The target is a putative tRNA (cytidine(34)-2'-O)-methyltransferase from Entomoplasmatales.

Target sequence: MRKVNIVLFEPEIAANVGAIMRTCALIDAKLHLIEPFGFIFDKRNFARTSANNFEACEYERYDDLNDFFDKVKPNKSFFLTRYGKKPLSSFNFNEINEEVYLFFGKESTGLPLNLLKNNINHCFRFPMVDNGRSLNISNCVGIASYEVLRQWDYLNLSKVEVEKGSDYIEKIDSN

Starting minibinder sequence: GMSKEEEELIEKANEFLRYLFYQAEELAKTDPELAKETRRELQAIATAGGKTGAEYIALFEAVRKKYFLQ

Backbone model:
């Protein structure tokens, strides 16, 4: 079954994780959180941005990277790194009929180098201006997830407004 | 919701936690088993929940004294 899995390696910023939880809840992705965290993992730390998403987001915590691999045994895995040689869109996700795992590293130092070396053909980067800055990890999760979803024609996600109806704007009084 | 004062204490506790993880990483270069023990204790505190900012700071200070006493 096709499903997007988001893997955060030792995330350092609570606000980033809260934003990612919201994204995961809205796109029906599972969030994998690999400890240790650079923040106290408490509902109050997420209250303003993620309280409802904390309940709605399917997530799991793992003691370390080995614990994650031992329990999950991910197959189709892709790794965001500045050292990537191609954009995520260069991979053909339409040929993948199973779960996909997207890995994102620490805000400060990224993913472990030996993990990247052992998976070099599945590393990717976002093309961007060459000025030494990097995208916020929560933006990276959104962009990467939506590239996989785009190739899968967004699975079962609603492509139109359901609550107010797909023709709501066409029906409003133009006067 | 948390008060602004409590939010500030939680953020101070987060900074302290990150500092202690950095110290444990440095310790791992000379005593990897003690570094593992320190890291595990910090993880347990940070993920237990249900504590005030002041309580977290006190617990992290106890870990600092236990593993990094000068």
């Amino acid at each position: 079954m096709r499903k997007v899995n988001i893997v955060l390696f030792e995330p350092e910023i609570a606000a980033n994780v809260g934003a990612i939880m919201r994204t995961c809840a809205l796109i029906d992705a599972k969030l994998h959180l690999i400890e240790p965290f650079g923040f106290i993992f408490d509902k109050r730390n997420f209250a303003r941005t993620s309280a409802n998403n904390f309940e709605a987001c399917e997530y799991e915590r793992y003691d370390d990277l080995n614990d994650f691999f031992d329990k999950v045994k991910p197959n189709k895995s892709f790794f965001l790194t500045r050292y990537g040689k191609k954009p995520l869109s260069s991979f053909n996700f339409n040929e993948i009929n199973e779960e996909v795992y997207l890995f994102f590293g620490k805000e400060s130092t990224g993913l472990p180098l030996n993990l990247l070396k052992n998976n070099i053909n599945h590393c990717f980067r976002f093309p961007m201006v060459d000025n030494g800055r990097s995208l916020n990890i929560s933006n990276c999760v959104g962009i990467a997830s939506y590239e996989v979803l785009r190739q899968w024609d967004y699975l079962n996600l609603s492509k139109v407004e359901v609550e107010k109806g797909s023709d709501y704007i066409e029906k409003i009084d133009s006067n | 919701g948390m008060s602004k004062e409590e939010e500030e204490l939680i953020e101070k506790a987060n900074e302290f936690l990150r500092y202690l993880f950095y110290q444990a990483e440095e310790l791992a270069k000379t005593d990897p088993e003690l570094a593992k023990e320190t890291r595990r204790e910090l993880q347990a505190i940070a993920t237990a929940g249900g504590k005030t900012g002041a309580e977290y700071i006190a617990l992290f200070e106890a870990v600092r004294k236990k593993y990094f006493l000068q």

All structures and binding effects described here are computed predictions, and nothing has been measured.

The first variant changes binder Arg18 to Gly and Phe21 to Tyr, both in helix 1, and scores far below the starting design. Arg18 had hydrogen-bonded to the backbone of target Glu12 and Gly38, while Phe21 rested against target Pro36. The variant has no reliable bound pose. Glycine cannot replace those bonds and tends to destabilize helices, which may explain the loss, though the tyrosine could contribute.

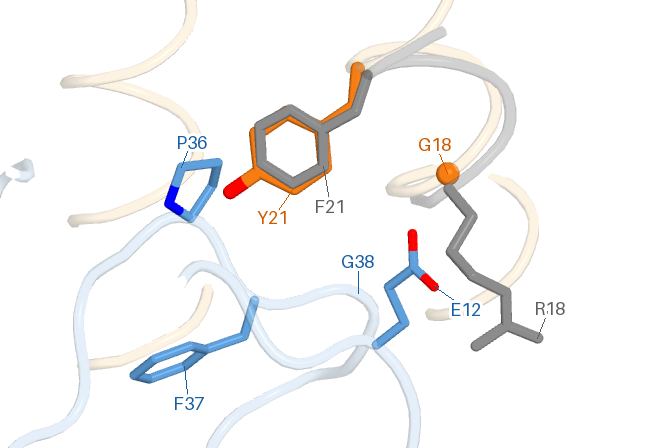
Arg18 to Gly and Phe21 to Tyr near target Glu12, Pro36 and Gly38, with old side chains gray, new ones orange and target residues blue. Each close-up shows one of several predicted models, with close polar atoms joined by dashes; the text follows the consensus of the predictions, so the two can differ.

Changing Glu6 to Asp and Asn14 to Asp in helix 1 is predicted to impair binding. Asp6 keeps the salt bridge to target Arg44, and Asp14, like the asparagine, touches target Phe39 and hydrogen-bonds to the backbone of Ile40. The contacts do not explain the drop, although a charge beside these nonpolar residues may be costly. The starting design remains the running best.

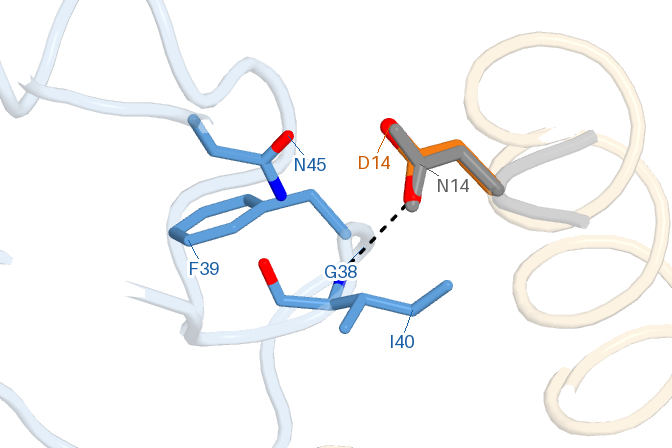
Asn14 to Asp beside target Phe39, Ile40 and Asn45.

With Arg39 to Lys and Gln43 to Ser in helix 2, the modelled interaction gets stronger. Lys39 gives up the arginine's salt bridge to target Glu10 and its contacts with Glu35 and Pro36. Ser43 still hydrogen-bonds to target Glu35 and touches Pro36, and binder Thr47 now meets target Phe37. The smaller serine may let the helix settle closer, but neither substitution is tested alone. Both carry forward in the new running best.

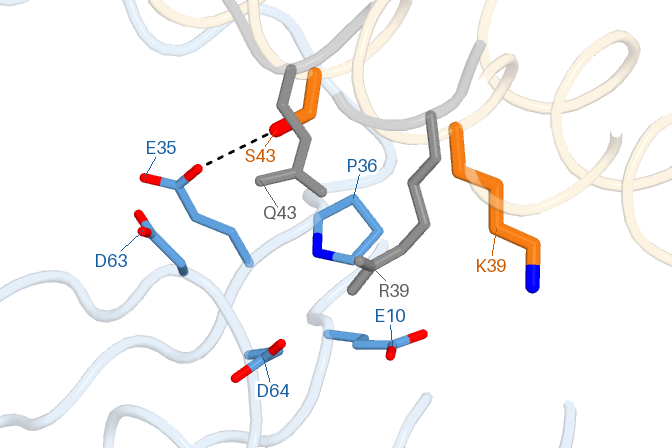
Arg39 to Lys and Gln43 to Ser near target Glu10, Glu35 and Pro36.

A variant with Ser43 to Glu in helix 2, plus Tyr56 to Arg and Ala62 to Glu in helix 3, is expected to be a much weaker binder. It cannot be placed on the target with confidence. Glu43 would put a negative charge by target Glu35, serine's former partner, and Arg56 removes an aromatic ring from target Ile40. Either could be responsible; Ala62 had no lasting target contact.

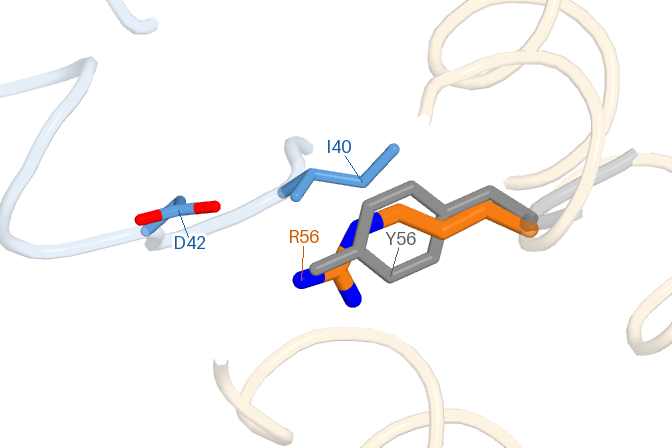
Tyr56 to Arg near target Ile40 and Asp42, with the variant overlaid on the earlier design's pose.

Asn14 to Leu, Arg40 to Lys and Thr47 to Glu together are expected to reduce affinity sharply. No dependable pose emerges. Leucine lacks the polar group that suits position 14 to the backbone of target Ile40, and glutamate brings charge to where Thr47 lay against target Phe37. Binder Arg40, in helix 2, had no consistent partner and seems a less likely cause.

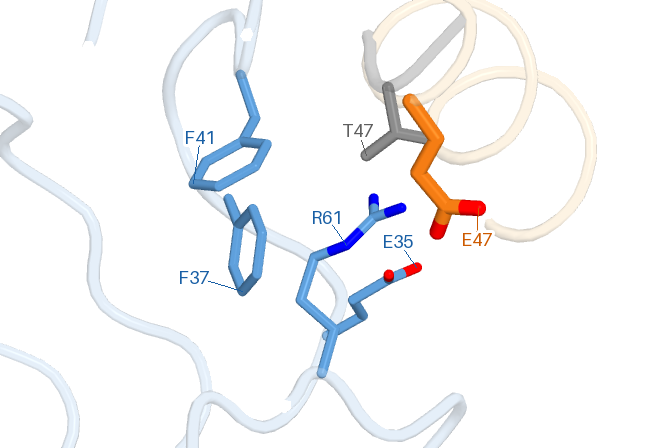
Thr47 to Glu near target Glu35, Phe37 and Arg61, with the variant superimposed on the earlier design's pose.

Substituting Arg18 to Tyr and Thr47 to Arg gives a variant that scores far below the running best. Its placement is uncertain. Tyrosine probably cannot reproduce arginine's bonds to the backbone of target Glu12 and Gly38, and a long, charged residue at 47 may fit poorly against target Phe37.

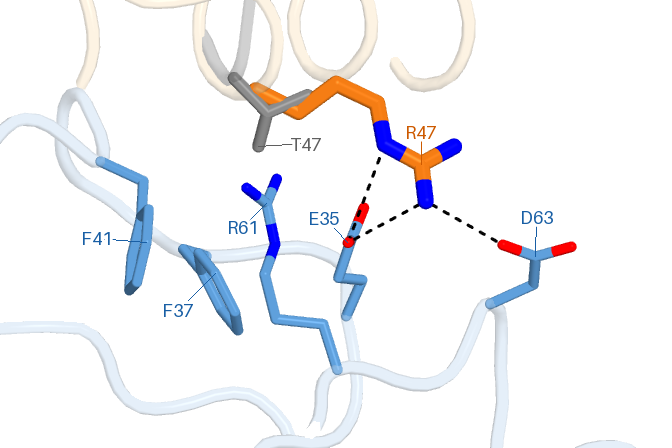
Thr47 to Arg near target Glu35, Phe37 and Arg61.

The modelled interaction gets weaker with Ile10 to Tyr, Ser43 to Asn and Tyr56 to Val, one substitution in each helix. Ile10 only grazed target Ile40, whereas Tyr10 lies against Ile40 and Asn45 and hydrogen-bonds to Arg44. Asn43 keeps the bond to target Glu35, and Val56 still touches target Ile40. Valine may cover less surface than tyrosine, but the contacts give no clear reason for the decline.

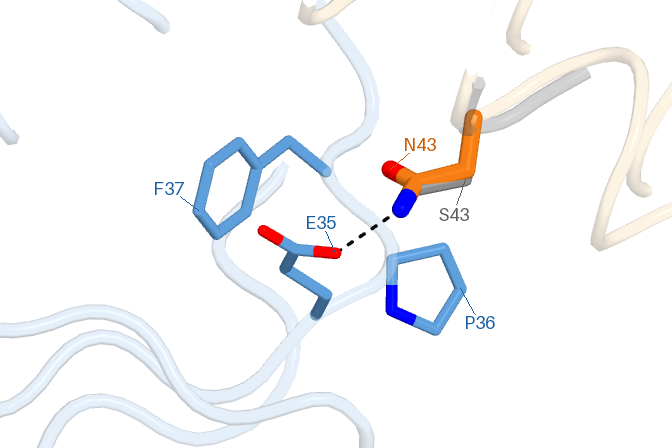
Ser43 to Asn beside target Glu35, Pro36 and Phe37.

Pairing Asn14 to Asp with Tyr56 to Phe is predicted to impair binding severely. Both positions keep their contacts, Asp14 adds a hydrogen bond to target Asn45, and binder Leu17 and Phe21 gain some packing. However, binder Arg18 loses its bonds to the backbone of target Glu12 and Gly38, and binder Gly50 loses its backbone bond to target Asp42. This suggests a shift in pose that the extra packing does not repay.

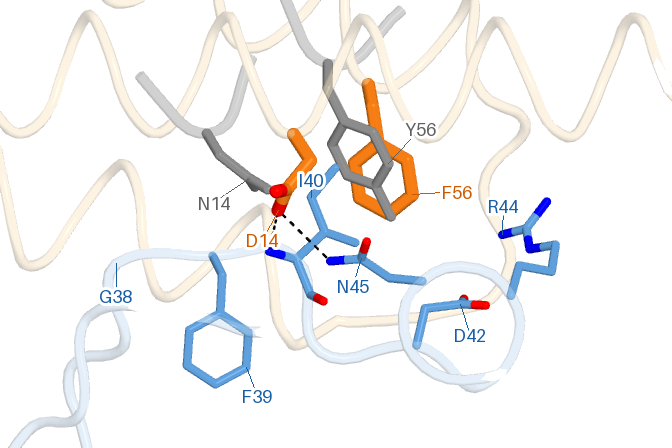
Asn14 to Asp and Tyr56 to Phe near target Phe39, Ile40, Asp42 and Asn45.

Leu17 to Ala in helix 1, Ser43 to Phe and the loop substitution Leu69 to Glu yield a variant expected to be a far weaker binder. The prediction finds no convincing pose. Alanine offers target Phe39 much less surface than leucine did, and phenylalanine is bulky and cannot hydrogen-bond to target Glu35. Leu69 had no regular contact with the target.

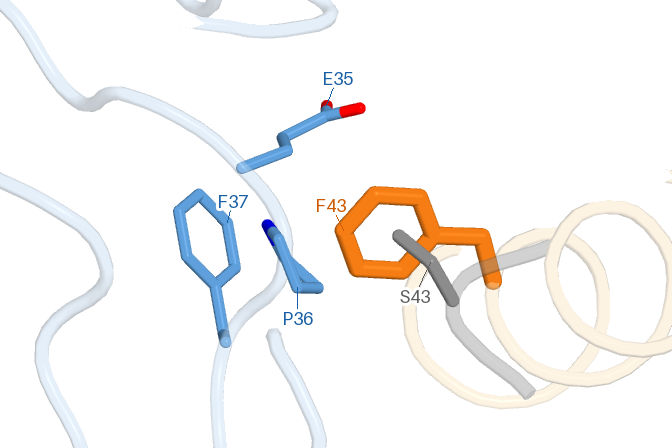
Ser43 to Phe beside target Glu35, Pro36 and Phe37.

Thr47 to Leu with Phe60 to Arg is expected to reduce affinity greatly. Again the binding mode is unresolved. Phe60, in helix 3, had packed against target Ile40, and arginine is a poor chemical match for that nonpolar side chain. Leucine could suit target Phe37 chemically, but may be the wrong shape.

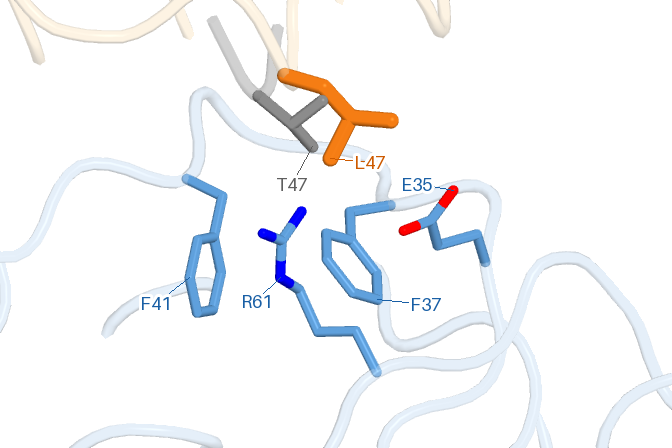
Thr47 to Leu near target Phe37, Phe41 and Arg61.

The variant carrying Leu17 to Gly, Arg40 to Ser and Thr47 to Ser scores far below the running best. It lacks a trustworthy pose. Glycine removes the side chain that met target Phe39 and may loosen helix 1, while Ser47 has less surface to offer target Phe37. Arg40 had no stable target contact to lose.

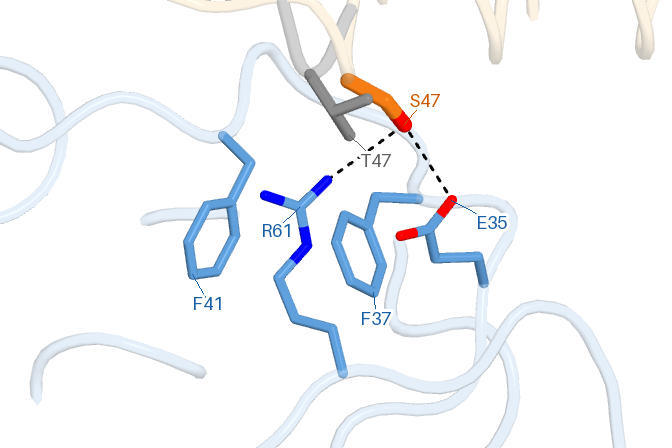
Thr47 to Ser near target Phe37, Phe41 and Arg61.

With Arg18 to Gln, Phe21 to Met and Tyr56 to Arg, the modelled interaction gets much weaker. Gln18 only brushes target Glu12 and Gly38, without arginine's hydrogen bonds, which is a plausible cause. Met21 and Arg56 still reach target Pro36 and Ile40, respectively. Elsewhere, binder Lys39 gains contact with target Pro36, binder Glu25 pairs with target Lys106 but nears the like-charged Glu10, and binder Gly50 loses its bond to target Asp42.

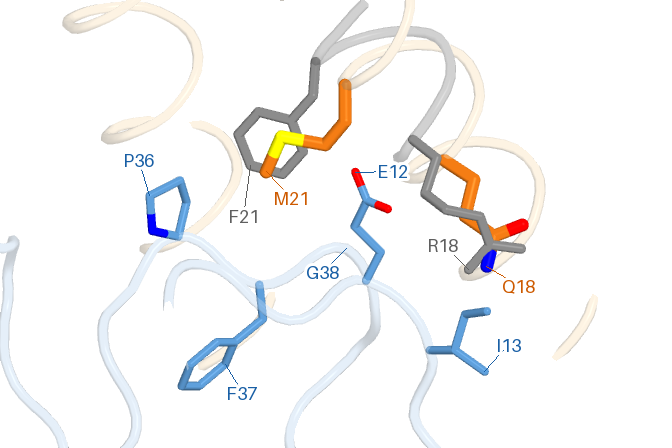
Arg18 to Gln and Phe21 to Met near target Glu12, Pro36 and Gly38.

Leu17 to Val, Phe21 to Leu and Lys39 to Arg are together expected to enhance affinity greatly. Val17 touches target Gly38 as well as Phe39, and Leu21 keeps the contact with Pro36. The restored Arg39 regains its salt bridge to target Glu10 and lies against Pro36. Binder Ala13 also meets target Ile40, and binder Glu25 pairs with target Lys106. Smaller nonpolar side chains may let helix 1 fit more snugly, though their effect cannot be separated from the arginine's. This variant becomes the running best, with all three substitutions.

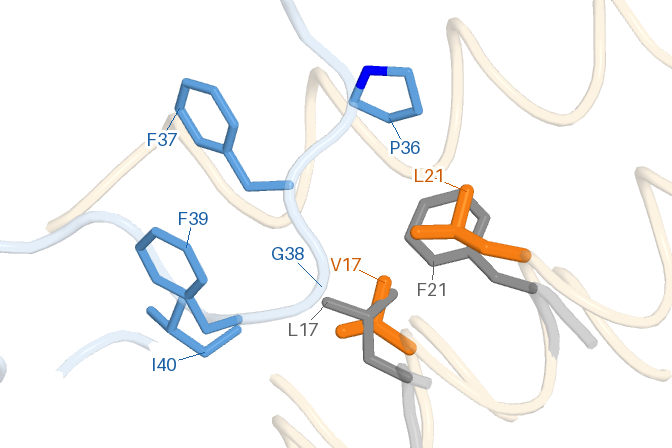
Leu17 to Val and Phe21 to Leu along target Pro36, Gly38 and Phe39.

Combining Arg18 to Met, Arg39 to Met and Gly50 to Tyr is predicted to impair binding heavily. Met18 touches target Glu12 and Gly38 but makes no bonds to their backbone. Met39 loses the salt bridge to target Glu10 and scarcely reaches Pro36. In the loop after helix 2, Tyr50 gains a backbone bond to target Asp42 and contact with Arg44, apparently too little to offset the missing arginines.

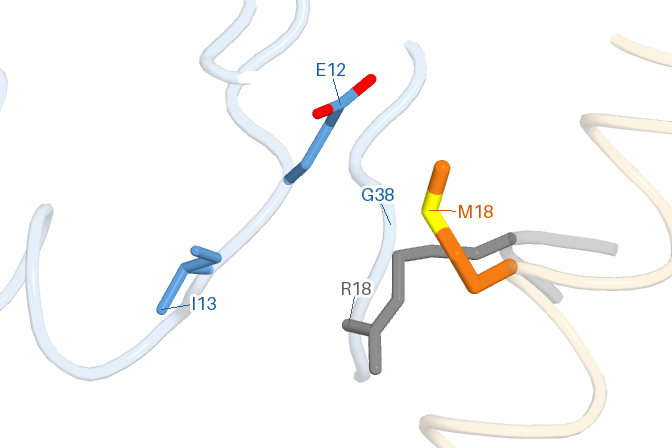
Arg18 to Met beside target Glu12, Ile13 and Gly38.

A variant with Arg40 to Ala and Ala62 to Glu scores about level with the running best. Arg40 had only a marginal contact with target Asp63, and neither new residue engages the target consistently. Both positions appear tolerant, which points to the other substitutions in the earlier variants that changed them. Neither substitution is kept.

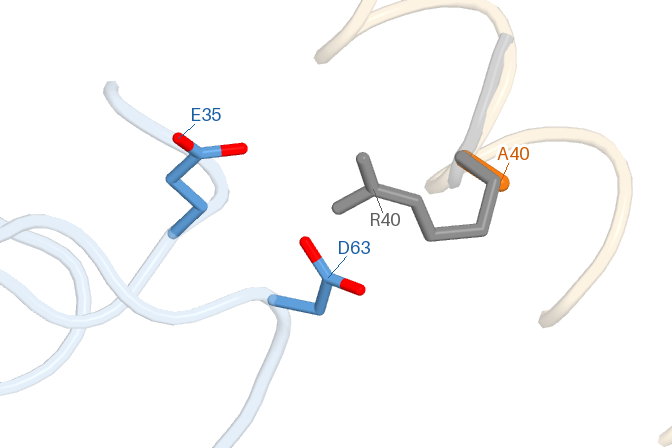
Arg40 to Ala near target Glu35 and Asp63.

Gly1 to Ser, Gly49 to Lys and Leu59 to Glu leave predicted binding essentially unchanged. Position 1, at the terminus, and position 59, in helix 3, have no persistent target contact before or after. Lys49, in the loop, skims target Asp42 as the glycine did. Binder Tyr56 loses a hydrogen bond to target Asp42 at no evident net cost. These substitutions are not carried forward.

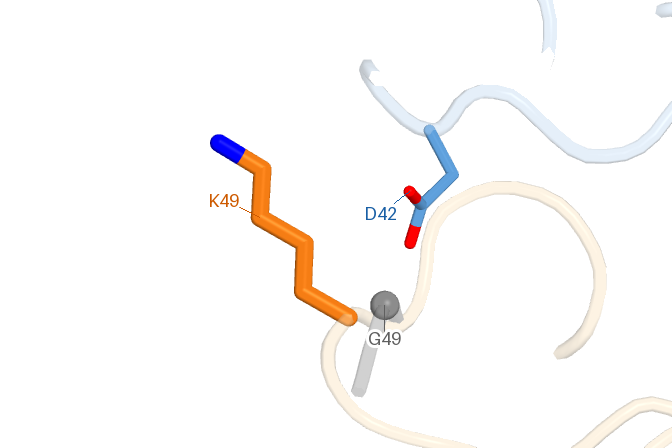
Gly49 to Lys near target Asp42.

The best design overall differs from the start by Leu17 to Val, Phe21 to Leu and Gln43 to Ser. It scores far above the start, and its interface is predicted with confidence.

Final sequence: GMSKEEEELIEKANEFVRYLLYQAEELAKTDPELAKETRRELSAIATAGGKTGAEYIALFEAVRKKYFLQ

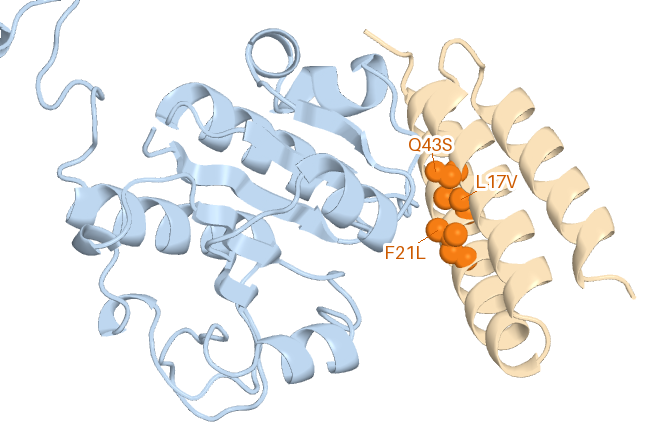
The whole final complex, with the target pale blue, the binder pale orange and side chains that differ from the start as orange spheres.

The predictions favor a binder that covers the target loop from Glu35 to Asp42 with nonpolar side chains and hydrogen-bonds to its backbone. On helix 1, that means Ala13 against target Ile40, Val17 against Gly38 and Phe39, and Leu21 against Pro36. Binder Asn14 bonds to the backbone of target Ile40, and binder Arg18 to that of Glu12 and Gly38. On helix 2, the preference is for small polar residues: Ser43 at target Glu35, and Thr47 at target Phe37 and Arg61. The aromatic Tyr56 and Phe60 of helix 3 cover target Ile40, while the backbone of binder Ala46 and Lys51 bonds to target Phe41 and Arg44. Salt bridges join binder Glu7, Glu25 and Arg39 to target Arg48, Lys106 and Glu10, respectively.

The predictions disfavor replacing binder Asn14, Arg18, Thr47 or Tyr56, shrinking position 17 to alanine or glycine, placing an acidic or bulky residue at 43, and putting a charge at 60. Each of these was tried only alongside other substitutions, so the individual effects are inferred. Binder positions 1, 40, 49, 59 and 62 appear to tolerate the changes tried there.